# Substitutions in a nanobody against a Streptomyces STAS domain-containing protein

The target was a STAS domain-containing protein from Streptomyces: MITMDVQCSGGSVLAKVSGNLDDEAGAALQRALEGVTGFERDLMVDLHGMVSMDADGLLHLLDLHRRAEGLGLRVLAIGWQPQPQRLMAEVAGIPGPGSAVGERYALAGFRRLIEERAQRARDRADFAAGWLPRA

The starting nanobody, numbered sequentially along its chain, was: QVQLVESGGGLVQAGGSLRLSCAASGSTFGINIMGWYRQAPGKQRELVATITSNGYTQYADSVKGRFTISRDNAKNTVYLQMNSLKPEDTAVYYCRHVILTPDDYEEYWGQGTQVTVSS

Structure prediction before any mutation:
């Protein structure tokens, strides 16, 4: 269950998110982008109330970042809690205990690392397929 | 194109155990998140458990301590060991495989396997 409060002020869209970031979060996160007119510069996502994130929530958060960048917004996520940071770090392949990585890498850094890992995995699979050609 | 085939469901008495398997066929190439979801009649599908490619697991509160997710990367297979089953666990269980790609993700679902727990 997720609740979200969205405000637009100056050049920023501010989204305060509470509860669990899960499959139901997609519609709520999309609402943060509904009012964008093209004059905004930032989307700030306040995660202080978001104490848990599952795989579906992760996908929605990455999708929000991707869509916001397509609209010309810089996404700033603040207030990372321990478990969401742990999941992001595990998926992004960041070594170590994971504490404070949300501040260190920000959402853009997480997404970049995830995409780099996905590309390397794709390249390894293509190499293996080419090494073992078949019918 | 990835196909997912679940197995291991069935009828079991309360307190019993089942082990679900989900084998992926076809080429997978990415960082993946494998998981189990379930849907009881008249209810929304819910997350049961997930496991990342490097072994990080998460569980729904209702199954913690009773269910264990695991994976065998060589067989491209994910398992759900279900212990101390309750009538409330009765549902169709679906395997899900999410493959992260450089600019999006792909998701695949199995057809589901019925788990019925009698009181």
């Amino acid at each position: 269950m997720i609740t979200m409060d969205v405000q637009c002020s100056g050049g920023s869209v501010l989204a305060k998110v509470s509860g669990n970031l899960d499959d139901e979060a997609g519609a709520a996160l999309q609402r943060a982008l509904e009012g964008v007119t093209g004059f905004e510069r930032d989307l700030m996502v306040d995660l202080h109330g978001m104490v848990s994130m599952d795989a579906d929530g992760l996908l929605h958060l990455l999708d929000l970042h991707r869509r916001a960048e397509g609209l010309g917004l810089r996404v700033l996520a603040i207030g990372w809690q321990p478990q969401p940071q742990r999941l992001m770090a595990e998926v992004a392949g960041i070594p170590g205990p994971g504490s404070a990585v949300g501040e260190r890498y920000a959402l853009a850094g997480f997404r970049r690392l995830i995409e780099e890992r996905a590309q390397r995995a794709r390249d390894r699979a293509d190499f293996a397929a080419g090494w073992l050609p078949r019918a | 194109q990835v196909q997912l085939v679940e197995s291991g469901g069935g009828l079991v008495q309360a307190g019993g155990s089942l082990r679900l398997s989900c084998a992926a066929s076809g080429s997978t190439f990415g960082i993946n998140i494998m998981g189990w979801y379930r849907q009881a009649p008249g209810k929304q599908r819910e997350l049961v458990a997930t496991i990342t490619s490097n072994g990080y697991t998460q569980y729904a509160d209702s199954v913690k301590g009773r269910f264990t997710i695991s994976r065998d990367n060589a067989k491209n297979t994910v398992y759900l060991q279900m212990n101390s089953l309750k009538p409330e666990d009765t549902a169709v269980y679906y395997c899900r495989h999410v493959i992260l790609t450089p600019d999006d993700y792909e998701e695949y679902w199995g057809q589901g396997t019925q788990v019925t727990v009698s009181s």

All the structures and outcomes that follow were computed, so take them as likely but experimentally untested predictions.

## Round 1: V98I and T101L

We began in the binder's CDR3, where the predicted outcome of V98I with T101L was a gain over the starting design. Isoleucine kept valine's contact with target L59, while position 101 went from grazing target A118 to grazing I114. Extra hydrophobic surface may have helped at either position. Both substitutions were kept.

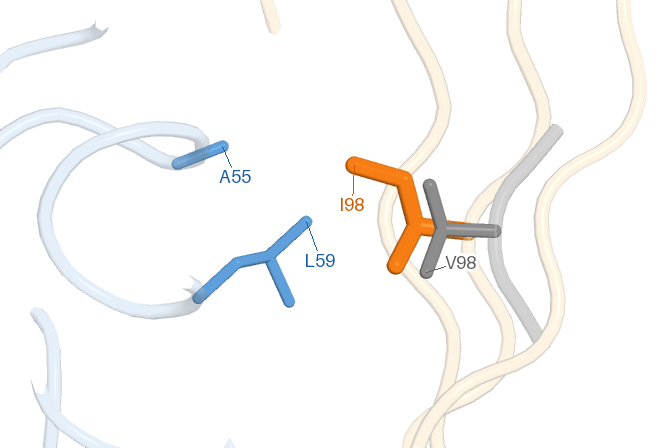
V98I near target A55 and L59, with the old side chain gray, the new one orange and target residues blue. In every panel, a dashed line is a polar contact in that particular model; the description keeps to bonds found in a majority of the models.

## Round 2: T52D and I98Y

With T52D and I98Y, the binder was predicted to bind far less tightly than the best design so far. The model could not place it reliably. T52, in CDR2, had rested on target V91, and I98 on target L59. Either a charge or a bulky ring could have spoiled these nonpolar contacts.

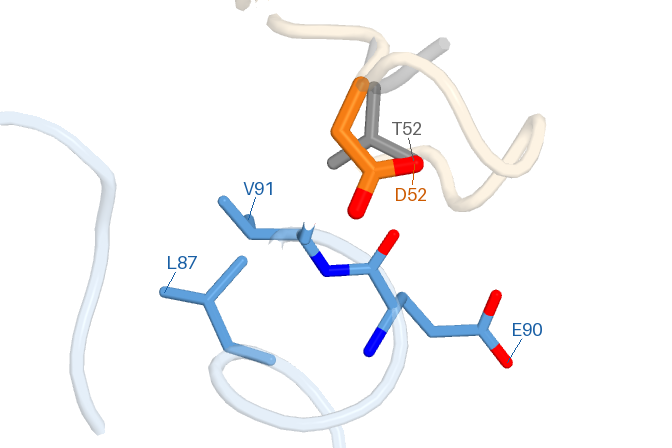
T52D laid onto the earlier pose, near target L87, E90 and V91.

## Round 3: T50V, Y56L, Q58F and P102Y

For T50V, Y56L, Q58F and P102Y together, the computed call was strongly unfavorable. No dependable pose emerged. In CDR2, Y56 had hydrogen-bonded to target Q83 and lain across R86, L87 and E90, while Q58 had bonded to the target's M53 backbone. Leucine and phenylalanine side chains cannot make those bonds, though the other substitutions may share the blame.

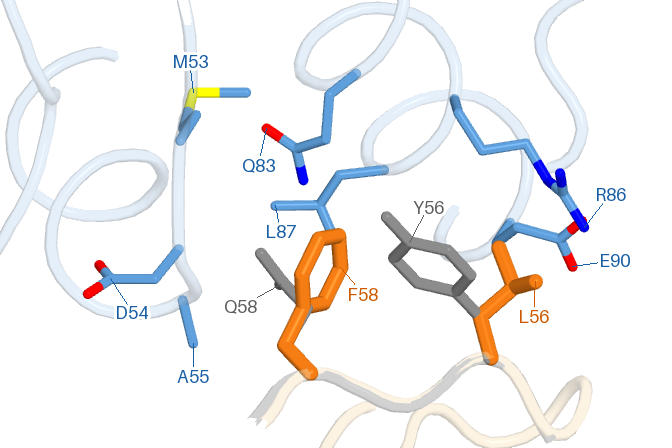
Q58F and Y56L laid onto the earlier pose, near target M53, D54, Q83, R86, L87 and E90.

## Round 4: I99L

What I99L produced was tighter predicted binding, and it was carried forward. Neither residue at this CDR3 position touched the target consistently, so the effect was presumably indirect. Elsewhere, binder N32 gained contact with target V91, including a hydrogen bond to its backbone, and binder T52 settled against target E90.

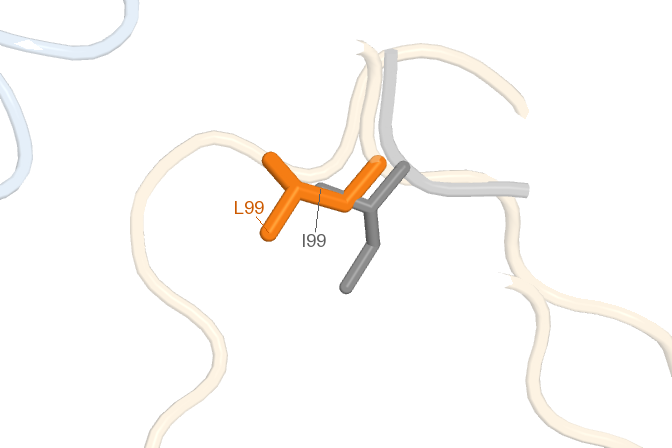
I99L, with no target residue close enough to draw.

## Round 5: R96H

Introduced into CDR3, R96H severely compromised the predicted affinity. Arginine had formed a salt bridge with target D56, and with histidine the pose became uncertain. Histidine is shorter and mostly uncharged, so it probably could not replace that bridge.

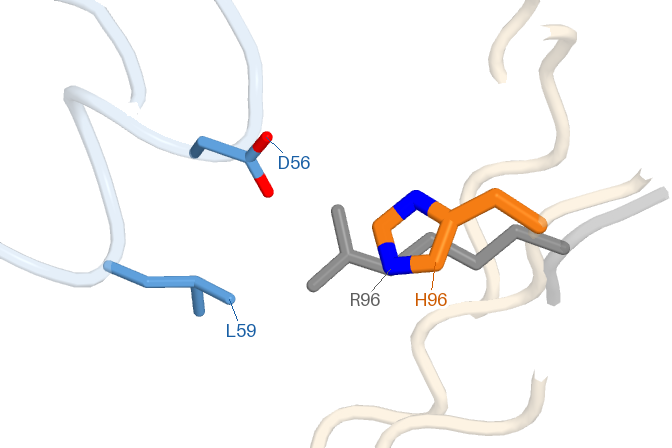
R96H near target D56 and L59.

## Round 6: T52K, N54R, R96D and L101W

The modelled verdict on T52K, N54R, R96D and L101W was a major setback. Again, no convincing complex formed. R96D put a negative charge where the partner of target D56 had been. That made it the obvious suspect, although the other substitutions all added bulk near the target.

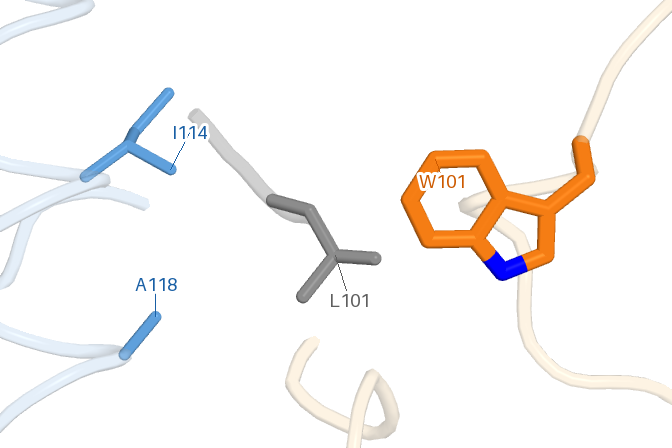
L101W laid onto the earlier pose, near target I114 and A118.

## Round 7: G30Y, I31R, N54T and Y56E

Against the best design so far, G30Y, I31R, N54T and Y56E gave a large predicted loss. The binder had no trustworthy placement. Consider the charges: I31R, in CDR1, put arginine near target R117, and Y56E replaced the ring lying on target E90 with an acid. Either repulsion could have contributed.

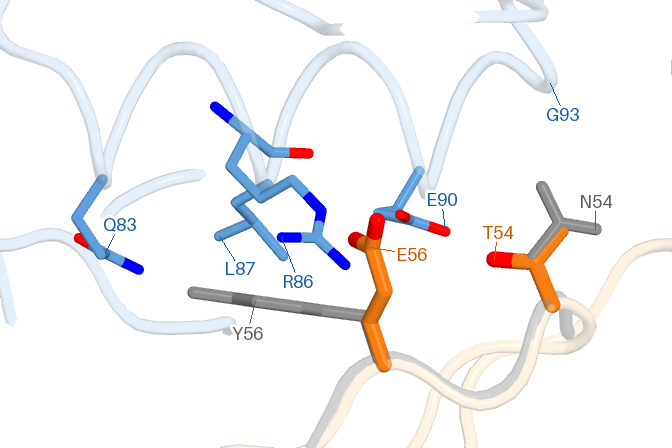
Y56E and N54T laid onto the earlier pose, near target Q83, R86, L87 and E90.

## Round 8: L100D

With L100D, the binder was expected to hold the target much less tightly. This CDR3 leucine had sat against target V91 and I114, and aspartate left the pose unresolved. Burying a charge among those hydrocarbon side chains was probably too costly.

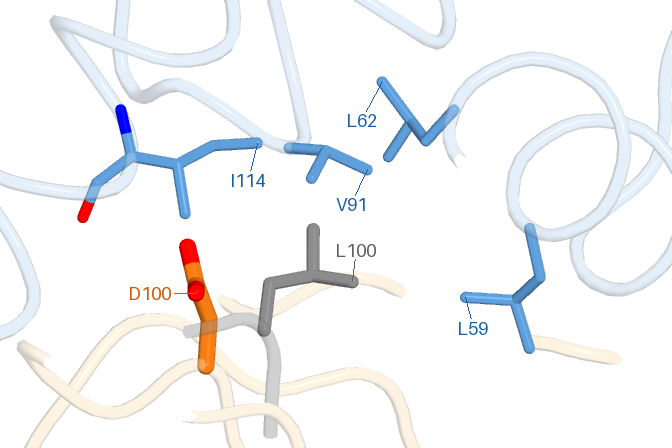
L100D laid onto the earlier pose, near target L59, L62, V91 and I114.

## Round 9: I33R

The computed call on I33R was also strongly unfavorable. In CDR1, I33 had nestled against target A55 and V91. With arginine the model found no reliable fit, which suggested that this nonpolar spot could not accommodate a long, charged side chain.

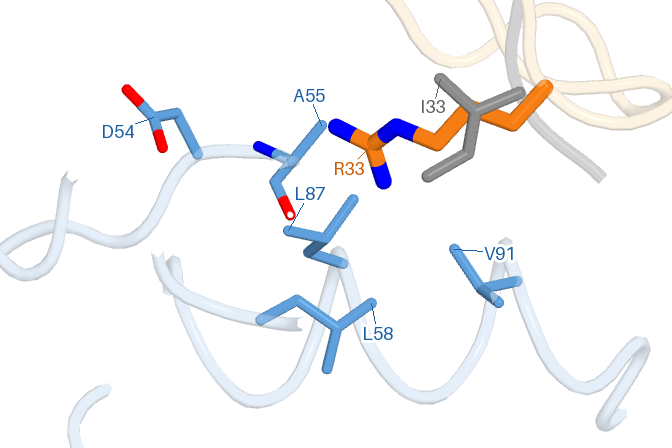
I33R laid onto the earlier pose, near target A55, L58, L87 and V91.

## Round 10: T52V, N54S, L100F and E107S

Together, T52V, N54S, L100F and E107S produced tighter predicted binding, and all were kept. Phenylalanine retained leucine's contacts with target V91 and I114 and also reached L59. Valine added target V91 to threonine's contact with E90. S54 hydrogen-bonded to target E90, whose backbone asparagine had bound, while position 107 stayed clear of the interface.

Binder I31 also settled against target V91, I114 and R117, although binder N32 and S53 lost hydrogen bonds. Better hydrophobic coverage plausibly outweighed those losses, but this round could not apportion the credit.

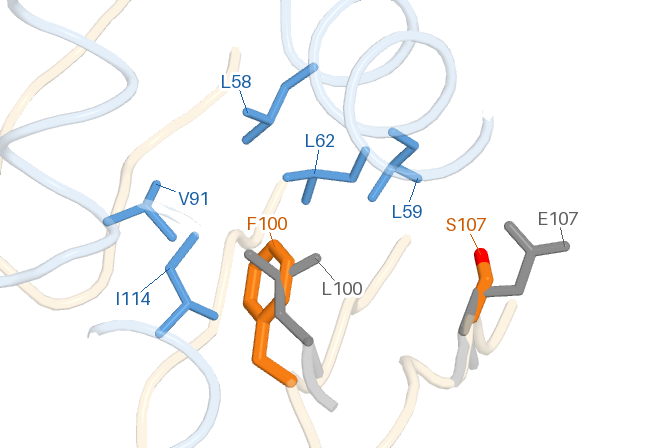
L100F and E107S, with target L58, L59, L62, V91 and I114.

## Round 11: F100I

F100I lowered the predicted affinity relative to the new best design. Isoleucine kept target L59 but lost V91 and I114, and binder Y105 lost its hydrogen bond to target D63. Being hydrophobic was apparently not enough here, and the ring's reach seemed to matter.

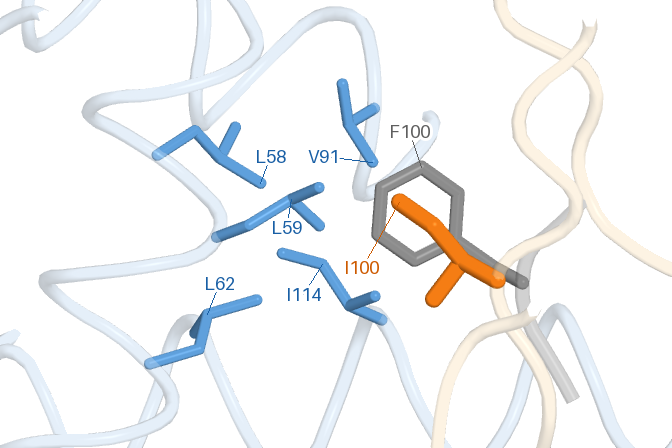
F100I near target L59, V91 and I114.

## Round 12: F29S, I31P, D103G and D104G

In summary, F29S, I31P, D103G and D104G made a roughly neutral predicted change, and were not kept. Serine only brushed the target helix where F29 had lain against R122 and A125. Proline gave up target V91 and I114, kept R117 and added A118. The aspartates had merely skimmed target R66. These contacts may have been dispensable, or the effects may have cancelled.

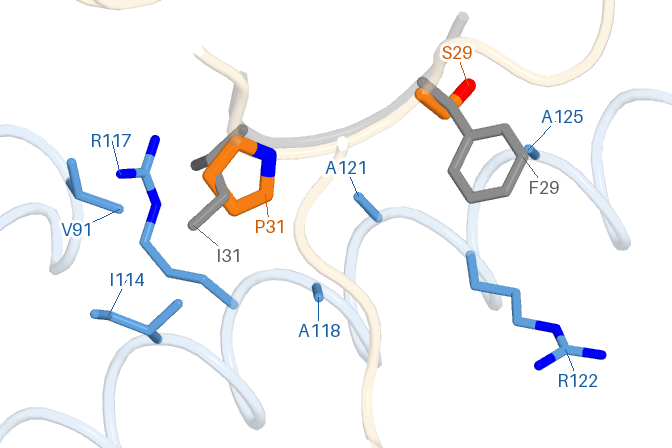
I31P and F29S near target V91, I114, R117, A118, R122 and A125.

## Round 13: S54T and Q58E

The predicted outcome of S54T with Q58E was a loss. Threonine preserved the hydrogen bond to target E90. Glutamate, however, traded glutamine's bond to the target's M53 backbone for one to target Q83, and binder Y56 lost its own bond to Q83. The two binder residues may have competed for one partner.

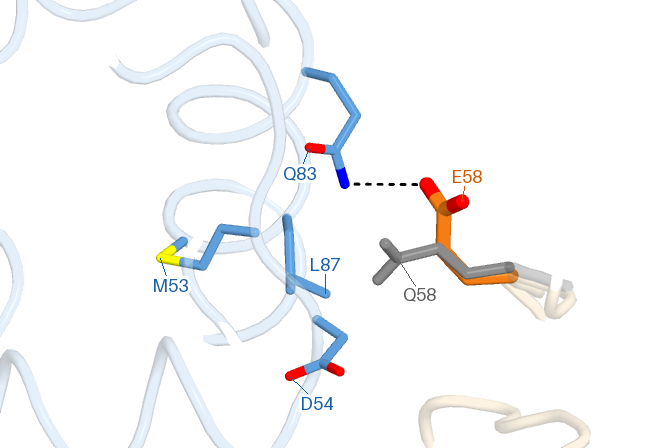
Q58E near target M53, D54, Q83 and L87.

## Round 14: I31R, T50S, I98F and D103N

With I31R, T50S, I98F and D103N, the binder was predicted to bind far less tightly. R31 kept target V91 but brought its positive charge close to target R117. F98 spread from target L59 onto A55 and D56, the pose shifted, and binder Y105 lost its bond to target D63. Repulsion and crowding were both plausible causes.

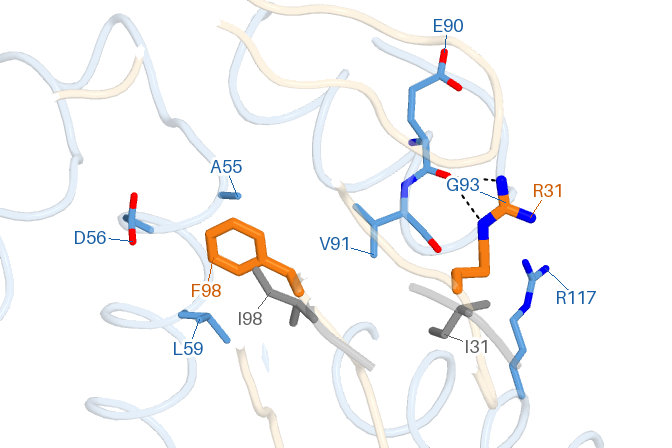
I31R and I98F near target A55, D56, L59, V91 and R117.

## Round 15: F100S

For F100S, the computed call was unfavorable. Serine only grazed target I114, A118 and R122, abandoning the ring's close fit against L59, V91 and I114. Binder I31 and P102 lost contacts too. A small polar residue presumably left the hydrophobic patch underfilled.

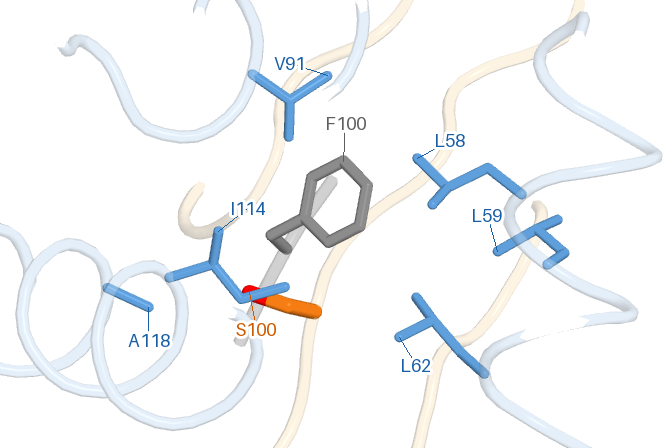
F100S near target L59, V91, I114 and A118.

## Round 16: R96Q

What R96Q produced was weaker predicted binding. The salt bridge to target D56 became a hydrogen bond, and binder framework residue Y37 no longer rested against D56. Glutamine preserved a pose where histidine had not, but the positive charge seemed to be worth more than a neutral bond.

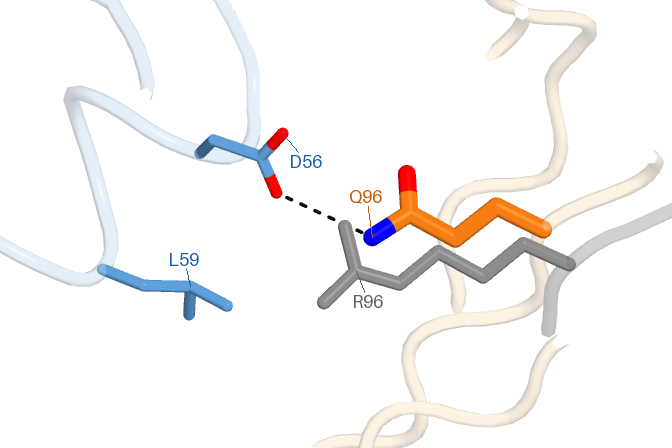
R96Q near target D56 and L59.

## Round 17: G30L, I31Q, T50W and L101D

Introduced together, G30L, I31Q, T50W and L101D sharply reduced the predicted affinity. L30 gained target A118 and A121, and W50 met target D54, A55 and L87. But Q31 lost isoleucine's hydrophobic contacts, binder L47 left target D54, and binder Y56 lost its bond to target Q83. The added bulk may have disturbed more than it supplied.

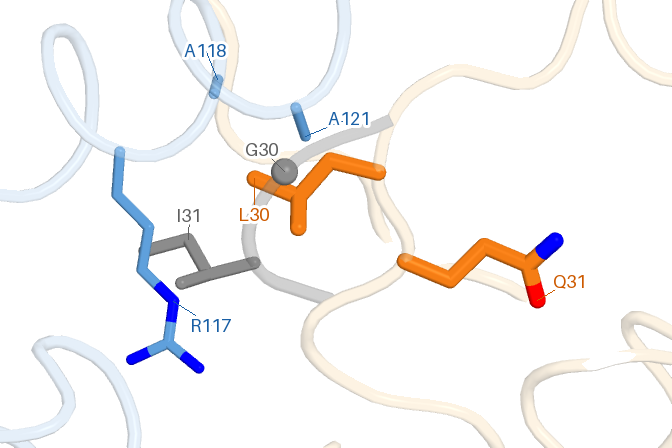
I31Q and G30L near target R117, A118 and A121, with the old binder laid onto the new pose.

## Round 18: N32Y, Q58E, F100L and D104G

The modelled verdict on N32Y, Q58E, F100L and D104G was a setback. Leucine kept target I114 but lost L59 and V91. E58 again bonded to target Q83 while binder Y56 let go of it, and binder Y105 lost target D63. Positions 32 and 104 had little contact before or after, so suspicion fell on positions 58 and 100.

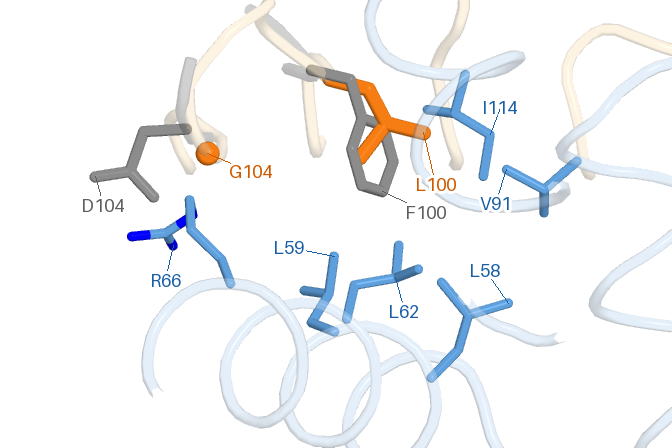
F100L and D104G near target L59, R66, V91 and I114.

## What this target wants from a binder

The best design overall came from round 10 and carried T52V, N54S, V98I, I99L, L100F, T101L and E107S. It had a confidently modelled interface and was predicted to bind far better than the start.

Its sequence was: QVQLVESGGGLVQAGGSLRLSCAASGSTFGINIMGWYRQAPGKQRELVATIVSSGYTQYADSVKGRFTISRDNAKNTVYLQMNSLKPEDTAVYYCRHILFLPDDYESYWGQGTQVTVSS

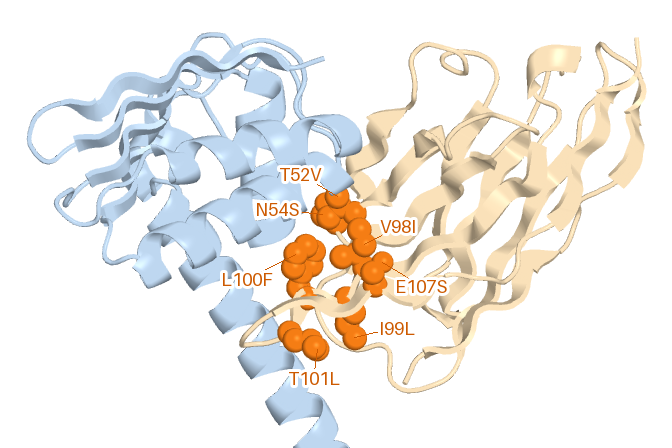
The final complex, with the target pale blue, the binder pale orange and side chains that differ from the start as orange spheres.

So what did the predictions favor? First, they favored hydrophobic cover for target A55, L59, V91 and I114. Phenylalanine at binder position 100 spanned the last three, supported by the aliphatic side chains of I31, I33, V52 and I98. Leucine at 99 appeared to help indirectly.

Second, they favored arginine at binder position 96, paired with target D56. Around it, the best design kept hydrogen bonds from binder Y37 to target D56, S54 to E90, Y56 to Q83, Q58 to the M53 backbone, and Y105 to D63.

The clearest things to avoid were a charge at binder position 33 or 100, a smaller side chain at 100, and the loss of R96. Arginine at 31, glutamate at 58 and aromatic rings at 98 also accompanied predicted losses, though always alongside other substitutions. Extra contacts alone did not guarantee a gain: the predictions favored filling the hydrophobic patch while keeping the salt bridge and the main hydrogen bonds around it.